The target is a PCI domain-containing protein from Mesangiospermae.

Target sequence: MDIEQRQAELIDHFVKQASNQKGAALGSVIVEATSQPSLFAFSEILAVPNIAEFEGTENSKYLDMLRLFAHGTWSDYKNNAGHLPQLVPDQVLKLKQLTVLTLAETNKVLPYDELMEELDVTNVRELEDFLINECMYTGIVRGKLDQLRRCFEVCTVLVRL

Starting binder sequence: SIEEVKRIIDQIEFLEEQLEIAQDLRDDTEDQIQEWYEHGEELGIGDPQLLINLKALLQRLKARIARFKRQIAEKKGELAAAIAAL

All structures and binding outcomes here are predicted, not measured.

Step 1 makes the changes R7E, F14R and D27E in the binder's first helix, where Phe14 grazes target Tyr137 and the other two have no steady partner. When they are introduced, predicted binding is improved, and this variant becomes the working design. The new residues add no contacts, but binder Gln18 gains a hydrogen bond to the target's Tyr137 backbone, and binder Glu20 a salt bridge to target Arg142. The benefit may be indirect and cannot be assigned to one change.

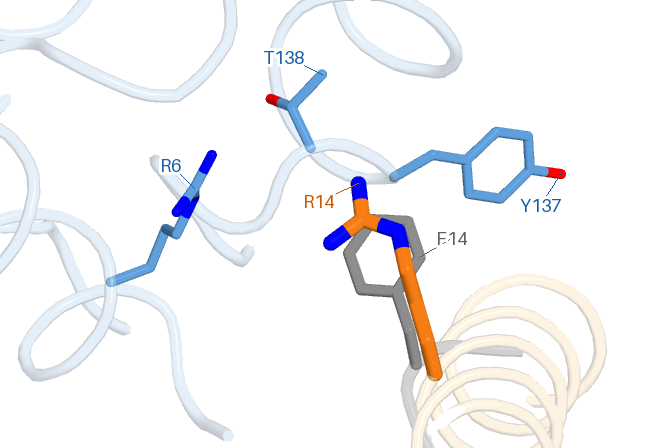
F14R beside target Arg6, Tyr137 and Thr138, with the old side chain gray, the new one orange and target residues blue. Here and below, any dashes link polar atoms that lie close in one sampled model; the text follows the consensus of the predictions, so the two can differ.

Step 2 combines L25P, N53Y and R64F. Binder Leu25 rests against target Ile132, Met136 and Leu145; on the second helix, Asn53 brushes target Gln147 and Arg64 lies against target Tyr137. If these changes are made, binding is likely to be far poorer. Tyr53 gains hydrogen bonds and Phe64 still meets Tyr137, but Pro25 keeps only Met136. Lost hydrophobic packing and proline's strain on the helix are plausible causes.

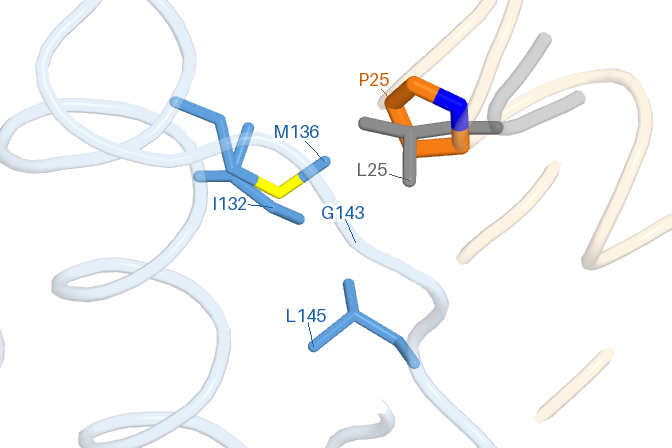
L25P among target Ile132, Met136 and Leu145.

Step 3 tries R64D alone, replacing the arginine against target Tyr137. This variant is a stronger predicted binder and becomes the working design. Asp64 keeps the packing and adds a hydrogen bond to Tyr137. Binder Arg60, a turn away, leaves target Arg125 to meet target Ile132 and hydrogen-bond to Asn133. The short acid probably both suits the tyrosine and helps Arg60 settle away from a like charge.

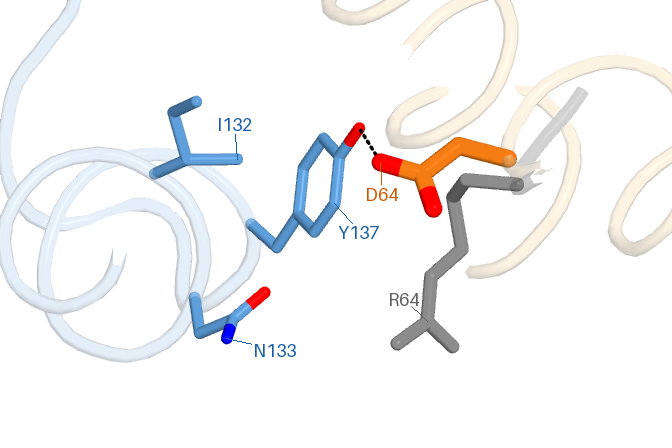
R64D near target Ile132, Asn133 and Tyr137.

Step 4, D24P, replaces an aspartate that forms a salt bridge with target Arg142. Per the model, it probably does not alter affinity, and the working design stands. Pro24 has no steady contact, so the bridge appears dispensable. The contacts do not explain why this helix position tolerates proline.

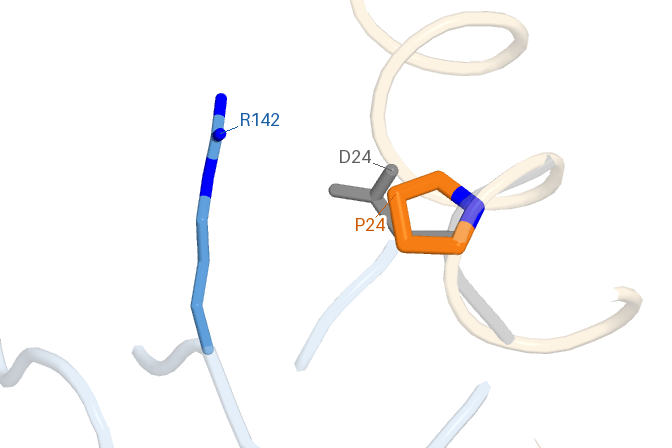
D24P opposite target Arg142.

Step 5 brings R14E, I21M and D64R. Binder Arg14 skims target Tyr137 and Thr138, Ile21 sits against target Met136, Tyr137 and Arg142, and Asp64 hydrogen-bonds to Tyr137. When these enter the working design, predicted binding is greatly weakened. Met21 keeps the same partners, but Arg64 loses the hydrogen bond, binder Arg60 again approaches target Arg125, and binder Gln18 loses its backbone bond. Undoing step 3 likely contributes, though the other changes may too.

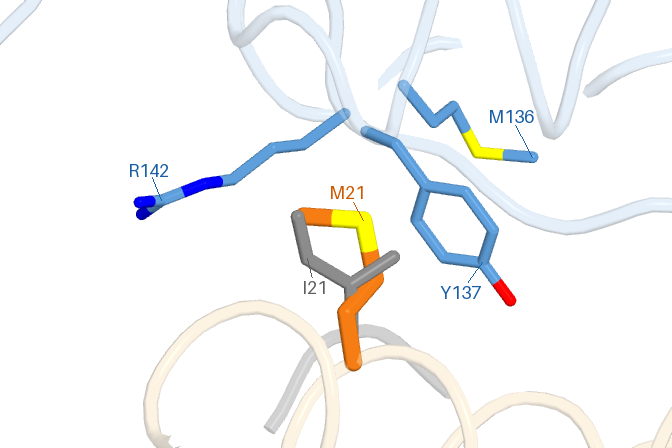
I21M against target Met136, Tyr137 and Arg142.

Step 6 is L57M, at a second-helix leucine just within reach of target Glu128, Ile132 and Gln147. If it is made, binding is likely to be comparable. Met57 lies more fully against Glu128 and Ile132, perhaps offset by the cost of ordering a flexible side chain, and is not kept.

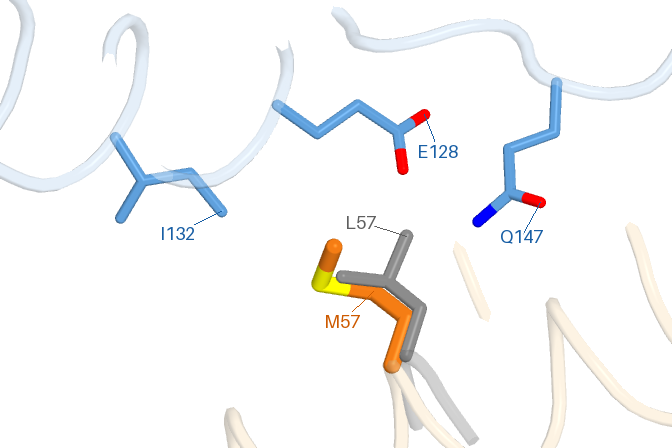
L57M beside target Glu128, Ile132 and Gln147.

Step 7 groups L43K, R60E and D64N. Binder Leu43 grazes target Arg149, Arg60 forms a salt bridge with target Asp129, and Asp64 bonds to target Tyr137. The variant is a weaker binder in the prediction. Asn64 preserves the hydrogen bond, but Lys43 sits near the positive Arg149, and Glu60, although paired with target Arg125, faces the negative Asp129. Repulsion at either site could explain the loss.

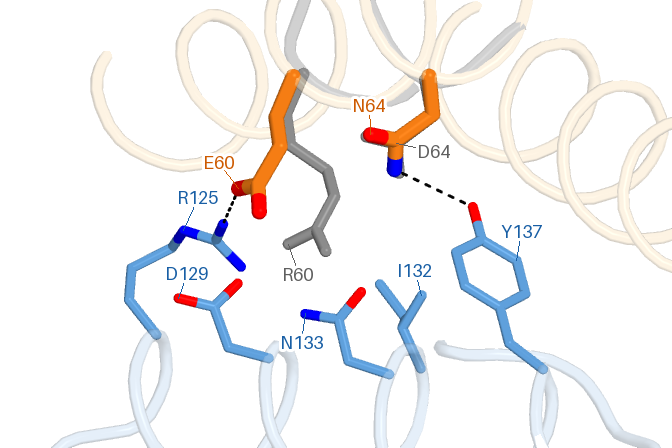
R60E and D64N near target Arg125, Asp129, Asn133 and Tyr137.

Step 8 makes R14M, E20Y and L25K. Binder Arg14 and Glu20 touch the target only lightly, while Leu25 covers target Ile132, Met136 and Leu145. Per the model, the set probably lowers affinity sharply. The binder can no longer be placed reliably, so its contacts are unknown. A charge forced onto the hydrophobic patch is a likely cause, though not an isolated one.

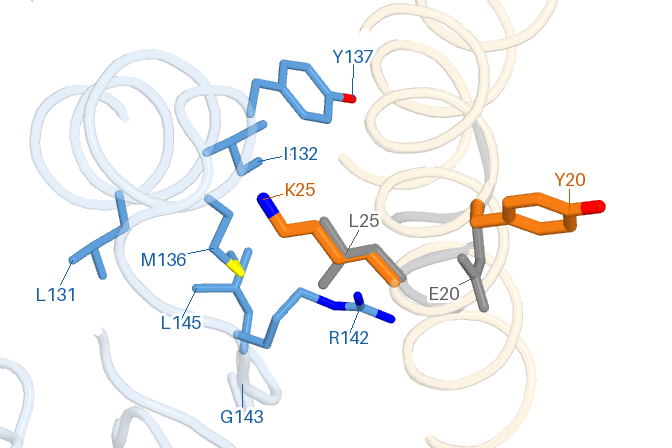
L25K and E20Y, laid onto the earlier design's pose, near target Ile132, Met136, Arg142 and Leu145.

Step 9 tests D10Y, E35W and L43D. Binder Asp10 bonds to the target's Met1 backbone, Glu35 pairs with target Arg149, and Leu43 brushes that arginine. With these introduced, predicted binding is essentially unchanged, and none is kept. Tyr10 lies against target Met1, Asp2 and Arg6, Trp35 retains contact with target Leu148, and Asp43 has no steady partner. Added packing may balance the lost polar bonds.

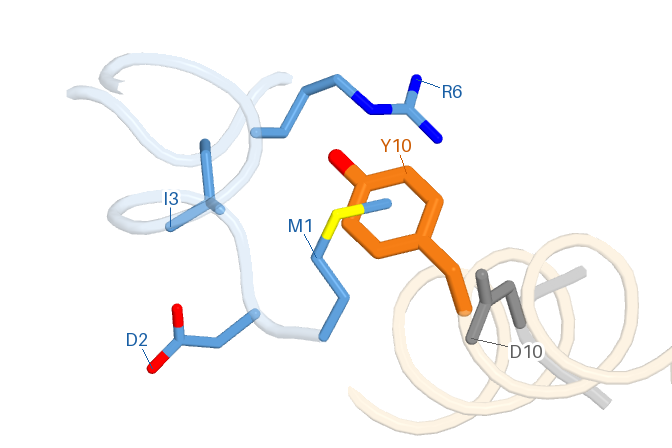
D10Y beside target Met1, Asp2 and Arg6.

Step 10, D28S, shortens a side chain resting on target Lys144. Binding is likely to be comparable if this is done, and Asp28 stays. Ser28 only skims target Lys144 and Leu145, suggesting that the original contact contributes little.

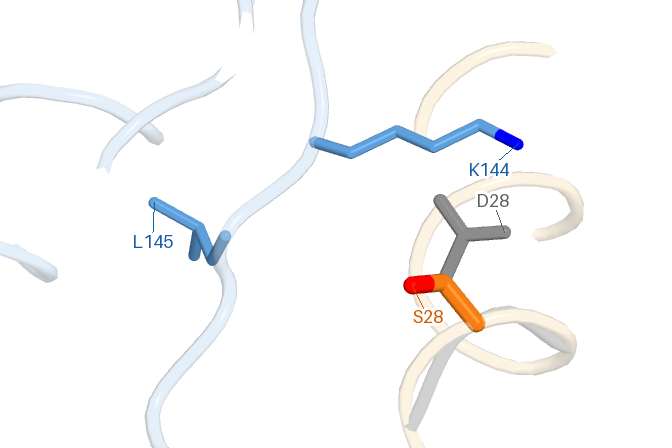
D28S near target Lys144 and Leu145.

Step 11, R14F, restores the starting residue where arginine grazes target Tyr137 and Thr138. The variant is predicted to be an equally effective binder and is not adopted. Phe14 leans on Thr138. The result suggests that the working design does not depend on Arg14.

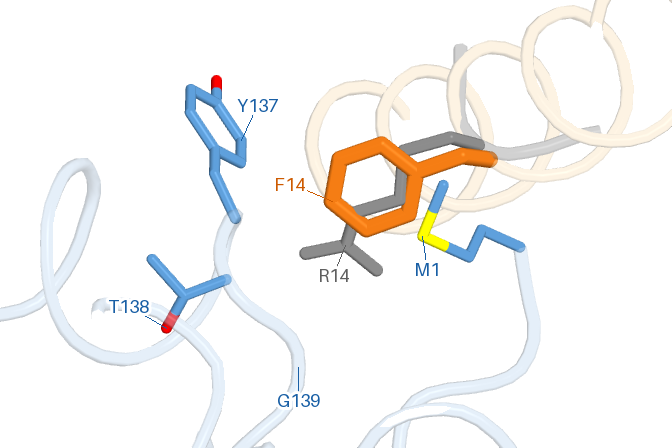
R14F beside target Tyr137 and Thr138.

Step 12 is L50I, at a second-helix residue on the fringe of target Gln147 and Leu148. Per the model, affinity is probably unaltered, so Leu50 remains. Ile50 is just as loosely engaged, which may be why its branching matters little.

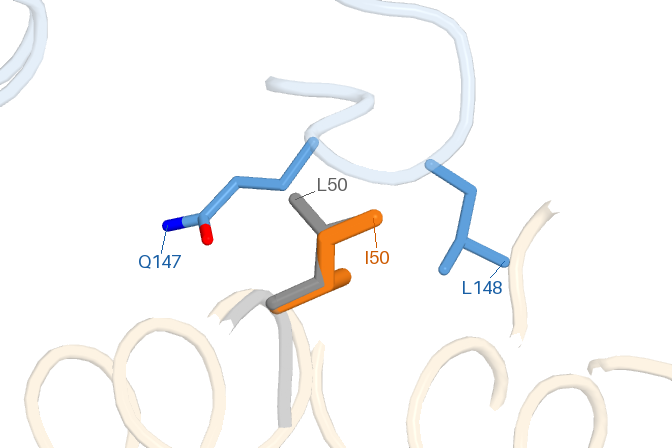
L50I near target Gln147 and Leu148.

Step 13 joins Q32Y, N53S and R60E. Binder Gln32 hydrogen-bonds to the target backbone at Leu145, Gln147 and Leu148, Asn53 brushes Gln147, and Arg60 pairs with target Asp129. When these are introduced, modelled binding is weakened. Tyr32 keeps its packing but loses the backbone bonds, Ser53 stays peripheral, and Glu60 again pairs with target Arg125 while facing Asp129. Both the missing amide and the repulsion may matter.

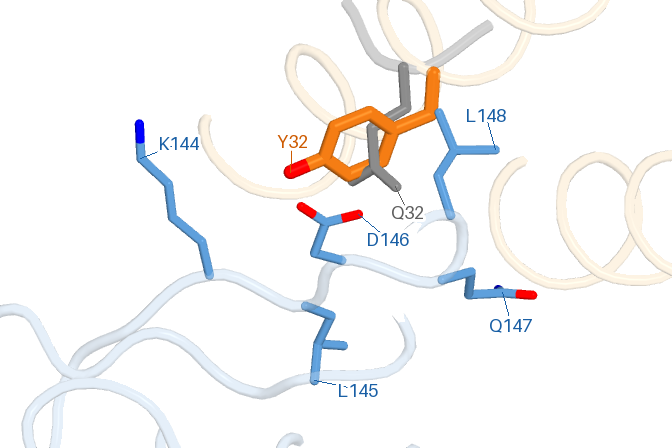
Q32Y along target Leu145, Asp146, Gln147 and Leu148.

Step 14, L54T, replaces a leucine lying against target Gln147 and Leu148. If it is made, binding is likely to be similar, and Leu54 is retained. Thr54 keeps only Gln147, but binder Leu50 closes on Leu148, possibly compensating.

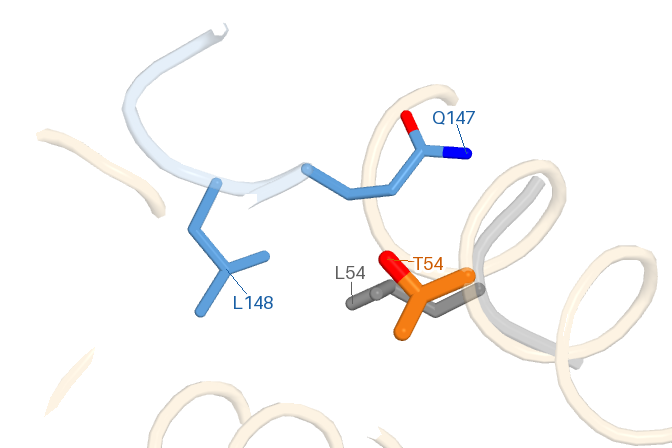
L54T beside target Gln147 and Leu148.

Step 15 tries R14M alone, at the arginine skimming target Tyr137 and Thr138. This variant is expected to bind equally well and is set aside. Met14 has no steady contact, and its apparent harmlessness points to the other changes in step 8.

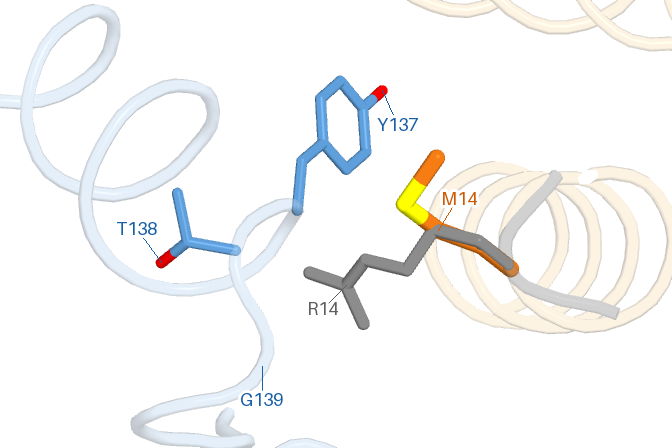
R14M near target Tyr137, Thr138 and Gly139.

Step 16 combines R14S, R60K and F68M. Binder Arg14 is peripheral, Arg60 engages target Asp129, Ile132 and Asn133, and Phe68 rests on target Tyr137. The model suggests no real shift in affinity, and the working design stands. Ser14 has no steady partner, Lys60 keeps Ile132 and Asn133 without the salt bridge, and Met68 still meets Tyr137. Preserving positive charge at 60 and nonpolar bulk at 68 seems sufficient.

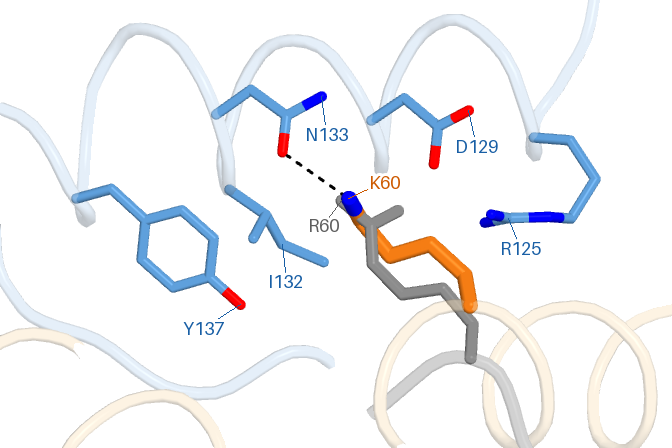
R60K among target Arg125, Asp129, Ile132 and Asn133.

Step 17 makes R14E, D28N and Q59E. Binder Arg14 grazes target Tyr137 and Thr138, Asp28 touches target Lys144, and Gln59 has no steady partner. Once they are introduced, predicted binding is left much the same, and none is carried forward. Glu14 forms a salt bridge with target Arg6, Asn28 bonds to the target's Leu145 backbone, and Glu59 stays free. These bonds may do little more than replace bonds to water.

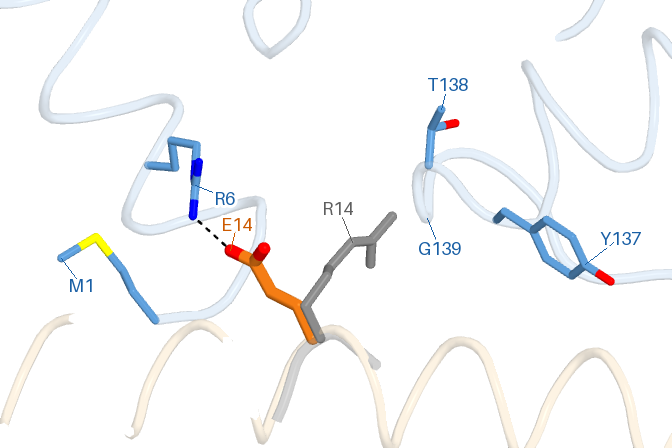
R14E near target Arg6, Tyr137 and Thr138.

Step 18 brings R14Y, Q18V and L25M. Binder Arg14 brushes target Tyr137, Gln18 bonds to that residue's backbone, and Leu25 covers target Ile132, Met136 and Leu145. If these are made, binding is likely to be comparable, so they are not kept. Val18 loses the backbone bond but Tyr14 supplies one, and Met25 meets Ile132, Met136 and Tyr137. Similar chemistry is probably being delivered by different side chains.

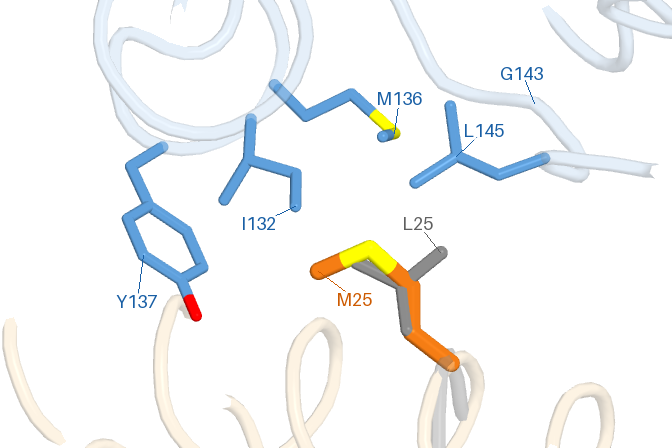
L25M among target Ile132, Met136, Tyr137 and Leu145.

The best design overall comes from step 3. It carries R7E, F14R, D27E and R64D, has a confidently modelled interface, and is predicted to bind far better than the start.

Final binder sequence: SIEEVKEIIDQIERLEEQLEIAQDLREDTEDQIQEWYEHGEELGIGDPQLLINLKALLQRLKADIARFKRQIAEKKGELAAAIAAL

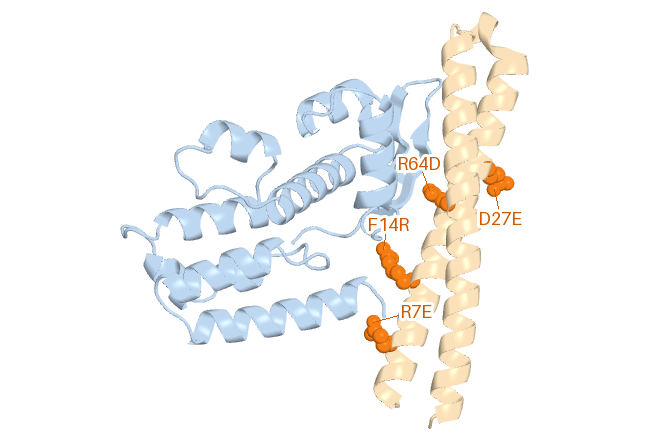
The whole final complex, with the target pale blue, the binder pale orange and side chains that differ from the start as orange spheres.

The predictions favor a binder that covers the target's Ile132, Met136, Tyr137 and Leu145 with nonpolar side chains: isoleucine at 21, leucine or methionine at 25, and phenylalanine or methionine at 68. Around this patch, they favor binder Gln32 bonding to the target backbone, aspartate over arginine at 64 beside target Tyr137, and a positive residue at 60 near target Asp129 and Asn133. Binder positions 14, 24, 28, 50, 54 and 57 each tolerate the single changes tried, and extra peripheral contacts bring no clear predicted gain. Apart from Arg64, the evidence on what to avoid comes from combined changes, which argue against proline or lysine at 25, glutamate at 60 and tyrosine at 32.